Mutating a nanobody against a dioxygenase ferredoxin

The target is the ferredoxin subunit of bacterial 3-phenylpropionate/trans-cinnamate dioxygenase.

Target sequence: MSNWTEVCALDDIDDEDVMRFDHNNHTYAVYRYNDKVYATDGLCTHEHVHLSDGLVMEHVIECPKHNGRFDIRDGRALGAPVCINLKTYPAKVEGGQVLVQLG

Starting nanobody, numbered sequentially along the chain: QVQLVEYGGGSVQAGGYLRLSCVASGSISSIHKTGWYRQAPGKERELVASILSYGTTKYADSVKGRFTISRDNAKNTVYLQMNSLKPEDTAVYYCAARLRENLTKKYWGQGTQVTVSS

The predicted pose of the binder on its target:
Amino acid sequence: MSNWTEVCALDDIDDEDVMRFDHNNHTYAVYRYNDKVYATDGLCTHEHVHLSDGLVMEHVIECPKHNGRFDIRDGRALGAPVCINLKTYPAKVEGGQVLVQLG
Amino acid sequence: QVQLVEYGGGSVQAGGYLRLSCVASGSISSIHKTGWYRQAPGKERELVASILSYGTTKYADSVKGRFTISRDNAKNTVYLQMNSLKPEDTAVYYCAARLRENLTKKYWGQGTQVTVSS
Repeated sequence: MSNWTEVCALDDIDDEDVMRFDHNNHTYAVYRYNDKVYATDGLCTHEHVHLSDGLVMEHVIECPKHNGRFDIRDGRALGAPVCINLKTYPAKVEGGQVLVQLG
Repeated sequence: QVQLVEYGGGSVQAGGYLRLSCVASGSISSIHKTGWYRQAPGKERELVASILSYGTTKYADSVKGRFTISRDNAKNTVYLQMNSLKPEDTAVYYCAARLRENLTKKYWGQGTQVTVSS
């Protein structure tokens, strides 16, 4: 069974930016860079603040509170203060729509 | 029911200054993220500057050092101070915002014309 969830139109996310998406009592972050999209858990693993409030620099998301950085492609923590990777989810653009595979 | 209105556009000579403002009104509780965009004739709309919910700012390379975005949360207003204007800054400038009560929707203003003559 398909578990792809429609999030938004691609045009709803600026290039090099992030959007919050809440689904079934879980928070996700959806990113866009160079017309590709990515998805991770929405909360920083260090302080549980929303990554959607953070800064995207190419494939890096910087947490807003303590400036922890993660790679949006694979969720890897890129150094202190963060040391626990983000879970990632498949994401794609289809027909101008952003879709993510959740659970 | 949520409206963004831009003010402050106009015509100036190269090297001049303008200050744009974007006032949010209607049924809103808070601004999450806000940005200024511009679109010149025949070109795609581009992000000029944004201010994130924690106050971090981001600028297009073409305007760094010349433009400053700021926010007054009490007035639901976002500003763009535009210094050292160049003819290539000529465009319609739009503000857009994402609001906390609707995290997936971006709200757009109607735009204001900025014309910089050489």

All structures and outcomes here come from computational predictions of the interface, and none has been measured.

What happens when the nanobody has tyrosine in place of Lys33 and isoleucine in place of Arg98? Lys33, in CDR1, forms a salt bridge with the target's Asp17 and hydrogen bonds to the backbone of Val18 and Ser52. Arg98, in CDR3, bonds to the target's Asp12 backbone and rests against Met19. The pair is predicted to be severely damaging, and no reliable pose emerges. Removing two positive charges from an acidic surface probably hurts, though their shares cannot be separated.

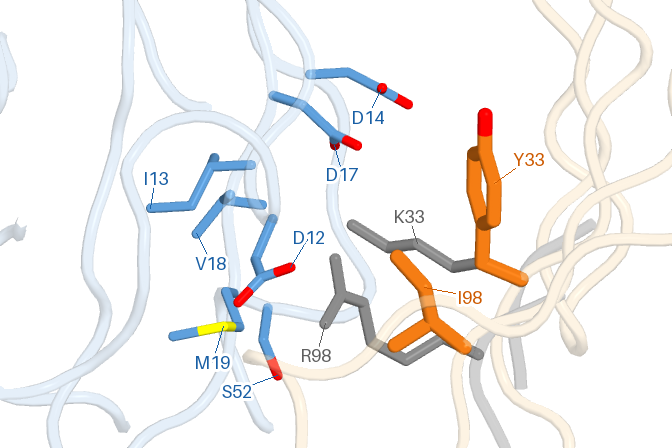
Tyr33 and Ile98 overlaid on the earlier pose near the target's Asp12, Asp17 and Met19, with old side chains gray, new ones orange and target residues blue. The close-ups each come from a single predicted structure, whose polar contacts are dashed; only those that persist from model to model count as bonds in the text.

How does asparagine fare in place of Leu52? This CDR2 leucine packs against Leu55 on a target strand. The predicted effect is negative, and the binding position becomes uncertain. A polar amide is probably a poor partner for the target's leucine.

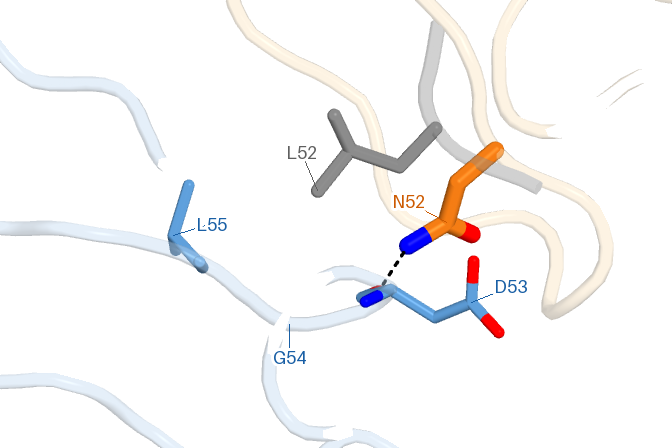
Asparagine in place of Leu52, beside the target's Asp53, Gly54 and Leu55.

What about valine in place of Leu52, with histidine in place of Thr104? The leucine meets the target's Leu55, while Thr104 in CDR3 lies against its Met19. The predicted effect is strongly negative, with no dependable pose. Valine may be too short or histidine too bulky. The starting design remains the incumbent, the best so far.

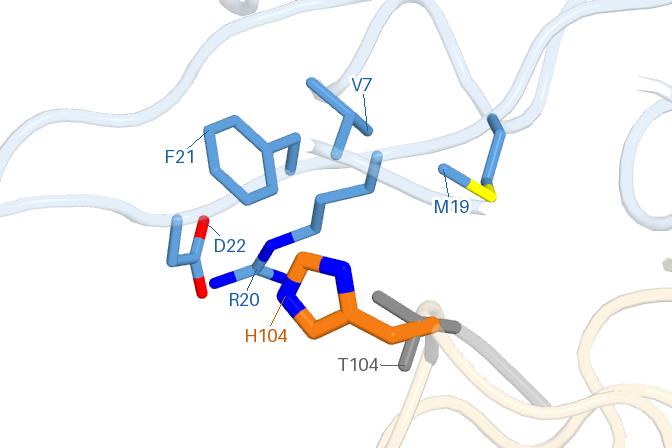
Histidine in place of Thr104, near the target's Met19, Arg20 and Phe21.

Does arginine in place of Lys106 make a difference? This CDR3 lysine forms a salt bridge with Asp14 in a target loop. The mutation is predicted to be tolerated, with no real gain, so it is not kept. Arginine preserves the bridge and adds a hydrogen bond to the target's Asp11 backbone, suggesting that the shared charge is what counts.

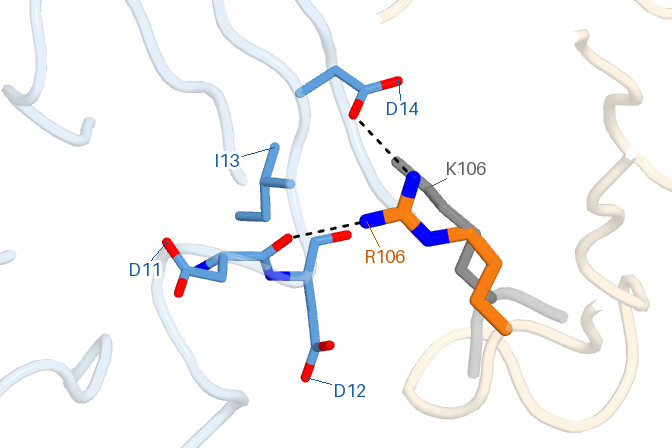
Arginine in place of Lys106, with the target's Asp11 and Asp14.

What follows from asparagine in place of His32 and histidine in place of Tyr54? His32 in CDR1 hydrogen bonds to the target's Asp53, and Tyr54 in CDR2 packs against Asp53 and Pro64. This variant is predicted to be highly damaging and cannot be placed with confidence. Both side chains shrink, which may leave this patch poorly covered.

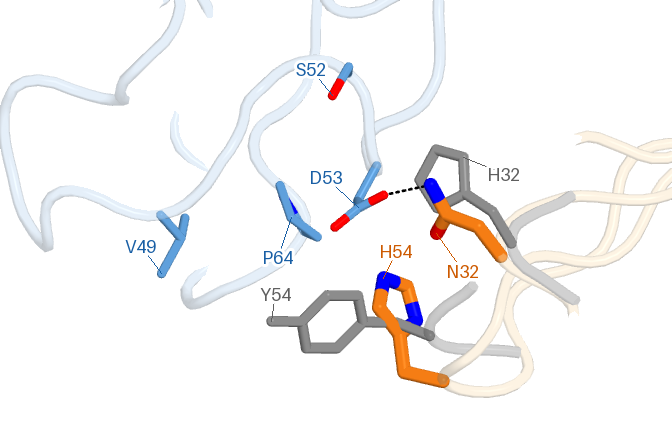
Asn32 and His54 near the target's Ser52, Asp53 and Pro64.

How does the nanobody respond to tyrosine in place of His32 and phenylalanine in place of Leu103? The histidine bonds to the target's Asp53, and the CDR3 leucine leans on its Arg20. The pair is predicted to be advantageous and becomes the incumbent. Phe103 still meets Arg20, while Tyr32 only grazes the target's Arg20, Ser52 and Asp53. These contacts do not explain the gain.

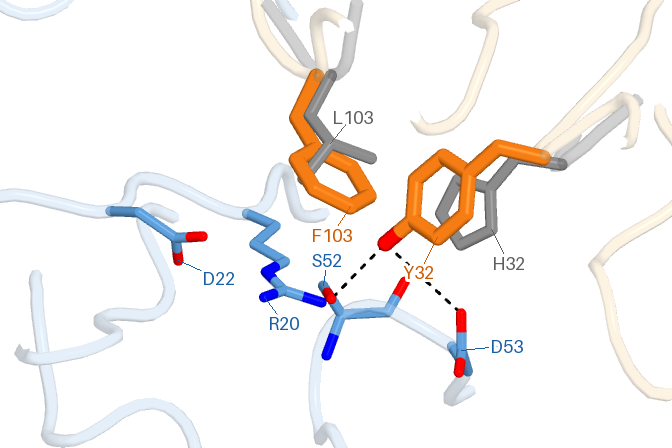
Tyr32 and Phe103 with the target's Arg20, Ser52 and Asp53.

What comes of tryptophan in place of Tyr32 and glutamine in place of Ser53? The tyrosine brushes the target's Arg20, Ser52 and Asp53, and the CDR2 serine hydrogen bonds to that aspartate. The predicted effect is sharply negative, leaving no trustworthy pose. Two larger side chains may crowd the short target helix that carries Asp53.

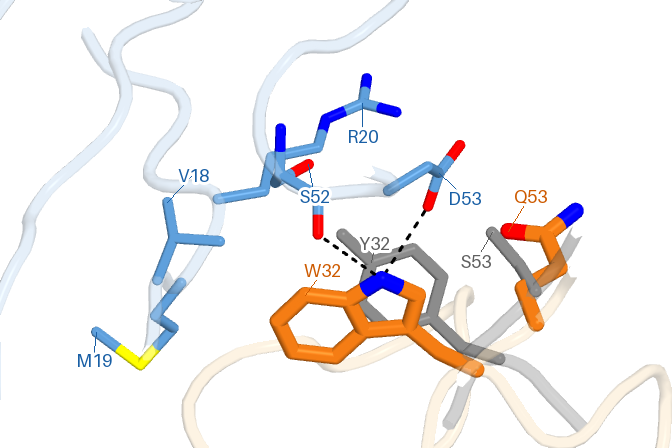
Trp32 and Gln53 near the target's Arg20, Ser52 and Asp53.

And phenylalanine in place of both Tyr32 and Tyr54? The first lightly touches the target around Asp53, and the second packs on its Asp53, Pro64 and Lys65. The variant is predicted to be very damaging, and its placement is unresolved. Only two hydroxyls are removed, so at least one may matter on this polar surface, although neither shows a hydrogen bond to the target.

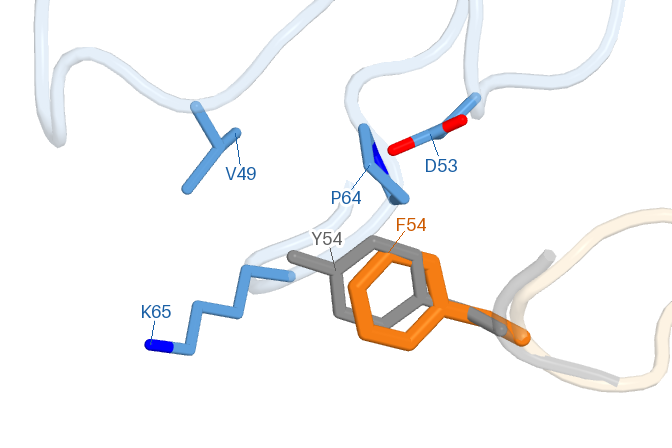
Phenylalanine in place of Tyr54, near the target's Asp53, Pro64 and Lys65.

What does leucine in place of Phe103 do alongside proline in place of Thr104? Phe103 rests on the target's Arg20, and Thr104 on its Met19 and Phe21. The predicted effect is positive, and both mutations are carried forward. The restored Leu103 now packs against the target's Val7, Met19 and Phe21 and makes a backbone-to-backbone hydrogen bond with Arg20, while Pro104 sits on Met19. Proline may stiffen CDR3 in a shape that suits these strands, though it is not tested alone. Elsewhere, the nanobody's Lys58 gains a salt bridge to the target's Glu16, while its Lys33 and Ser53 lose hydrogen bonds.

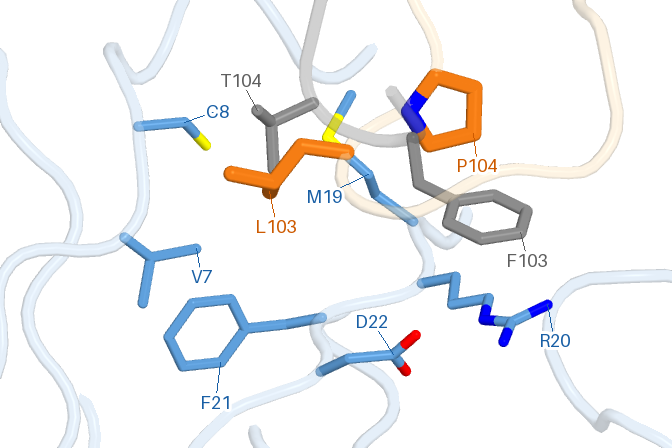
Leu103 and Pro104 with the target's Val7, Met19, Arg20 and Phe21.

How does tyrosine do in place of Glu101? This CDR3 glutamate makes only glancing contact with the target's Arg20. The predicted effect is heavily negative. Tyrosine does pack on Arg20, but the nanobody's Leu52 and Leu103 lose their contacts with the target's Leu55 and Met19, and its Lys58 loses a backbone hydrogen bond. The ring seems to gain local contact by unsettling the wider interface.

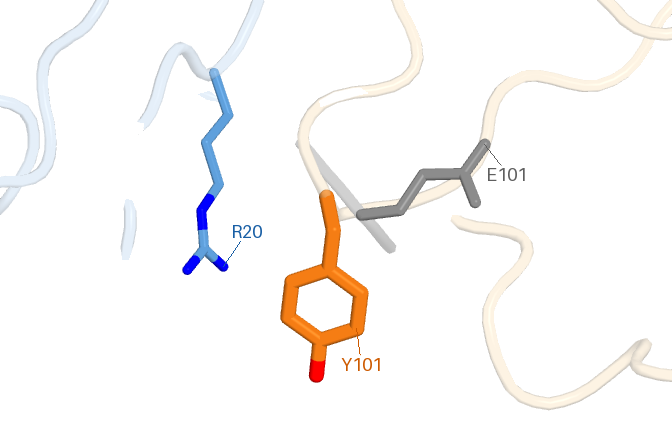
Tyrosine in place of Glu101, beside the target's Arg20.

What is the result of tryptophan in place of Tyr54 and arginine in place of Asn102? Tyr54 lies against the target's Pro64 and Lys65. Asn102, in CDR3, packs on the target's Asp22 and bonds to its backbone. Together they are predicted to be severely damaging, and no convincing pose is found. Added bulk at either site could be responsible.

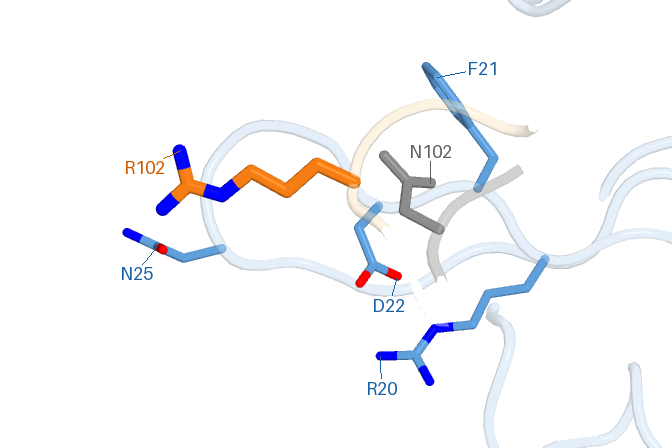
Arginine in place of Asn102, near the target's Arg20, Asp22 and Asn25.

What if asparagine in place of Leu52 comes with glycine in place of Ser53? The leucine now packs on the target's Gly54 and Leu55, and the serine hardly reaches its Asp53. The variant is predicted to be damaging. Asn52 bonds to the target's Asp53 backbone, Gly53 makes no lasting contact, and the nanobody's Lys58 loses its bonds to Glu16 and Val56. As with asparagine alone, giving up nonpolar packing is a likely cost.

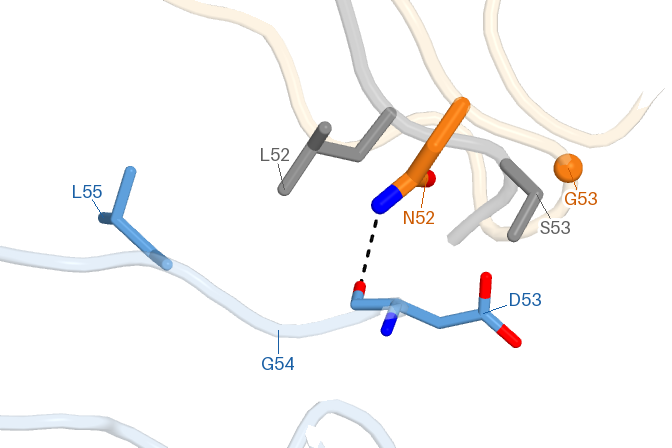
Asn52 and Gly53 beside the target's Asp53, Gly54 and Leu55.

Where do threonine in place of Ile28 and aspartate in place of Asn102 lead? Ile28 in CDR1 has no stable contact, whereas Asn102 engages the target's Asp22. The predicted effect is neutral, and the incumbent stays. Neither new residue holds on to the target. The nanobody's Leu103 loses its backbone bond to Arg20, but its Lys33 regains one to Val18, so losses and gains may cancel.

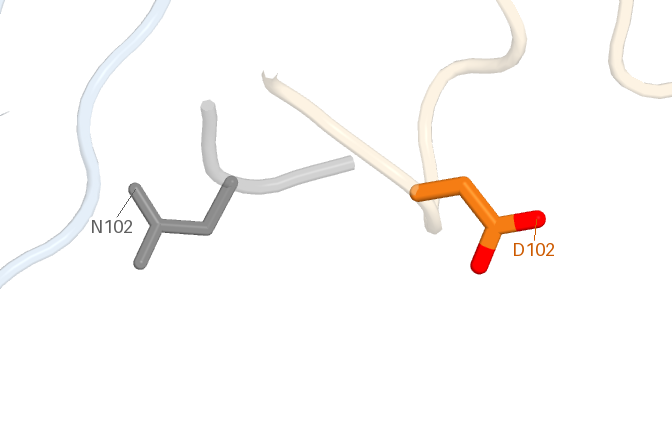
Aspartate in place of Asn102, with the old nanobody overlaid on the new pose and no target residue near enough to draw.

Does serine in place of Thr56 matter? This CDR2 threonine packs against the target's Leu55. The mutation is predicted to be advantageous and joins the incumbent. Serine touches Leu55 only faintly. Dropping a methyl group might ease the fit, but the contacts offer no clear explanation.

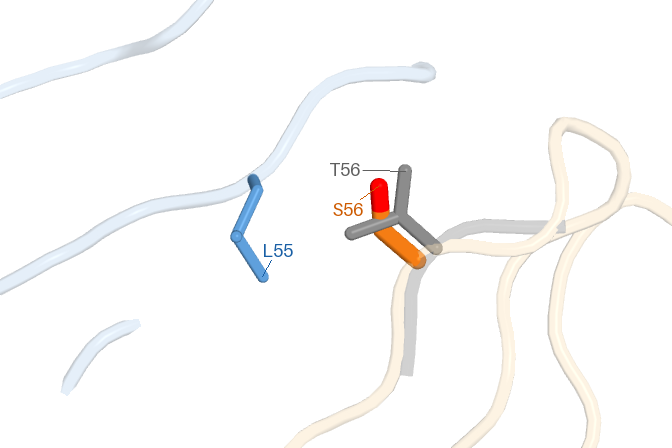
Serine in place of Thr56, next to the target's Leu55.

How do histidine in place of Tyr32 and alanine in place of Pro104 turn out? Tyr32 now packs on the target's Asp53, and Pro104 on its Met19. A large negative effect is predicted, with no secure pose. Both positions changed in earlier gains, and either a smaller ring or a looser CDR3 could account for the loss.

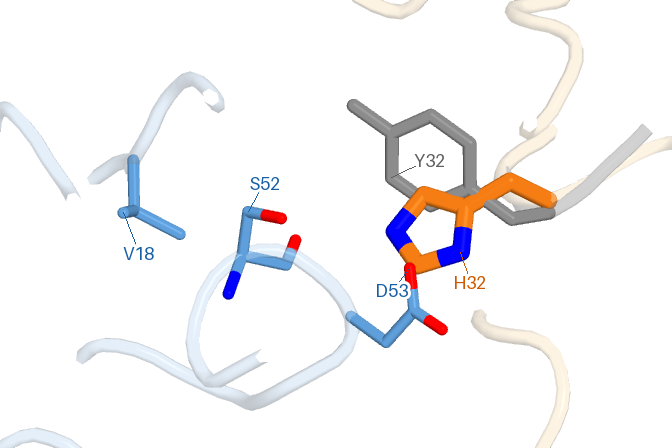
Histidine in place of Tyr32, overlaid on the earlier pose near the target's Val18, Ser52 and Asp53.

What does arginine bring in place of Tyr32? The tyrosine rests against the target's Asp53. The predicted effect is positive, making this variant the incumbent. Arg32 forms a salt bridge with the target's Asp17, bonds to the backbone of Ser52 and Gly54, and packs along Ser52 and Asp53. Its reach, charge and several hydrogen bond donors appear well matched to this acidic site. The nanobody's Lys33 also gains a bridge to the target's Asp14.

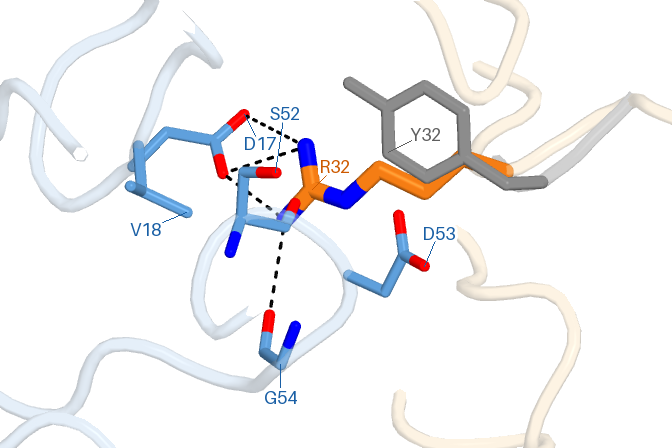
Arginine in place of Tyr32, with the target's Asp17, Ser52, Asp53 and Gly54.

What happens with tyrosine in place of Lys58? This CDR2 lysine packs against the target's Glu16, forms a salt bridge with it, and bonds to the backbone of Glu16 and Val56. The mutation is predicted to be highly damaging, leaving the pose in doubt. A neutral ring probably cannot replace an ammonium group that serves several partners.

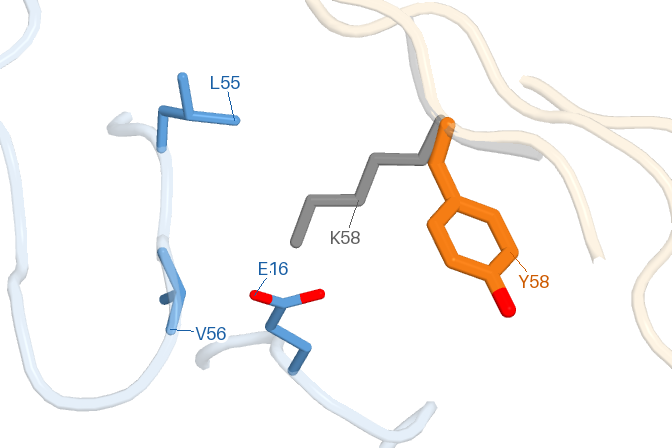
Tyrosine in place of Lys58, overlaid on the earlier pose near the target's Glu16, Leu55 and Val56.

The best design overall has arginine in place of His32, serine in place of Thr56 and proline in place of Thr104. It is predicted to be far better than the start, with a confidently modelled interface.

Final nanobody: QVQLVEYGGGSVQAGGYLRLSCVASGSISSIRKTGWYRQAPGKERELVASILSYGSTKYADSVKGRFTISRDNAKNTVYLQMNSLKPEDTAVYYCAARLRENLPKKYWGQGTQVTVSS

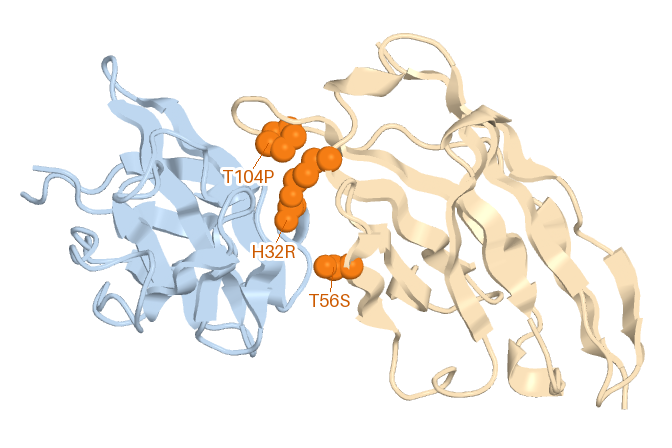
The final complex, with the target pale blue, the nanobody pale orange and side chains that differ from the start as orange spheres.

So what does this target want from a binder? The predictions favor positive charges facing its acidic stretch: the nanobody's Arg32 and Lys33 at Asp17, Lys58 at Glu16, and Lys33 with either lysine or arginine 106 at Asp14. The nanobody's Tyr37 also hydrogen bonds to Asp14, and its Arg98 to the Asp12 backbone.

They also favor modest nonpolar side chains on the target's strands: the nanobody's Leu103 and Pro104 at the patch formed by Val7, Met19 and Phe21, and Leu52 against Leu55, with a small serine nearby at 56. The nanobody's Tyr54 is best left on the target's Pro64, although its replacements were only tried in pairs. The predictions argue against removing the interface's positive charges, putting asparagine at nanobody position 52, or adding an aromatic ring at 58 or 101.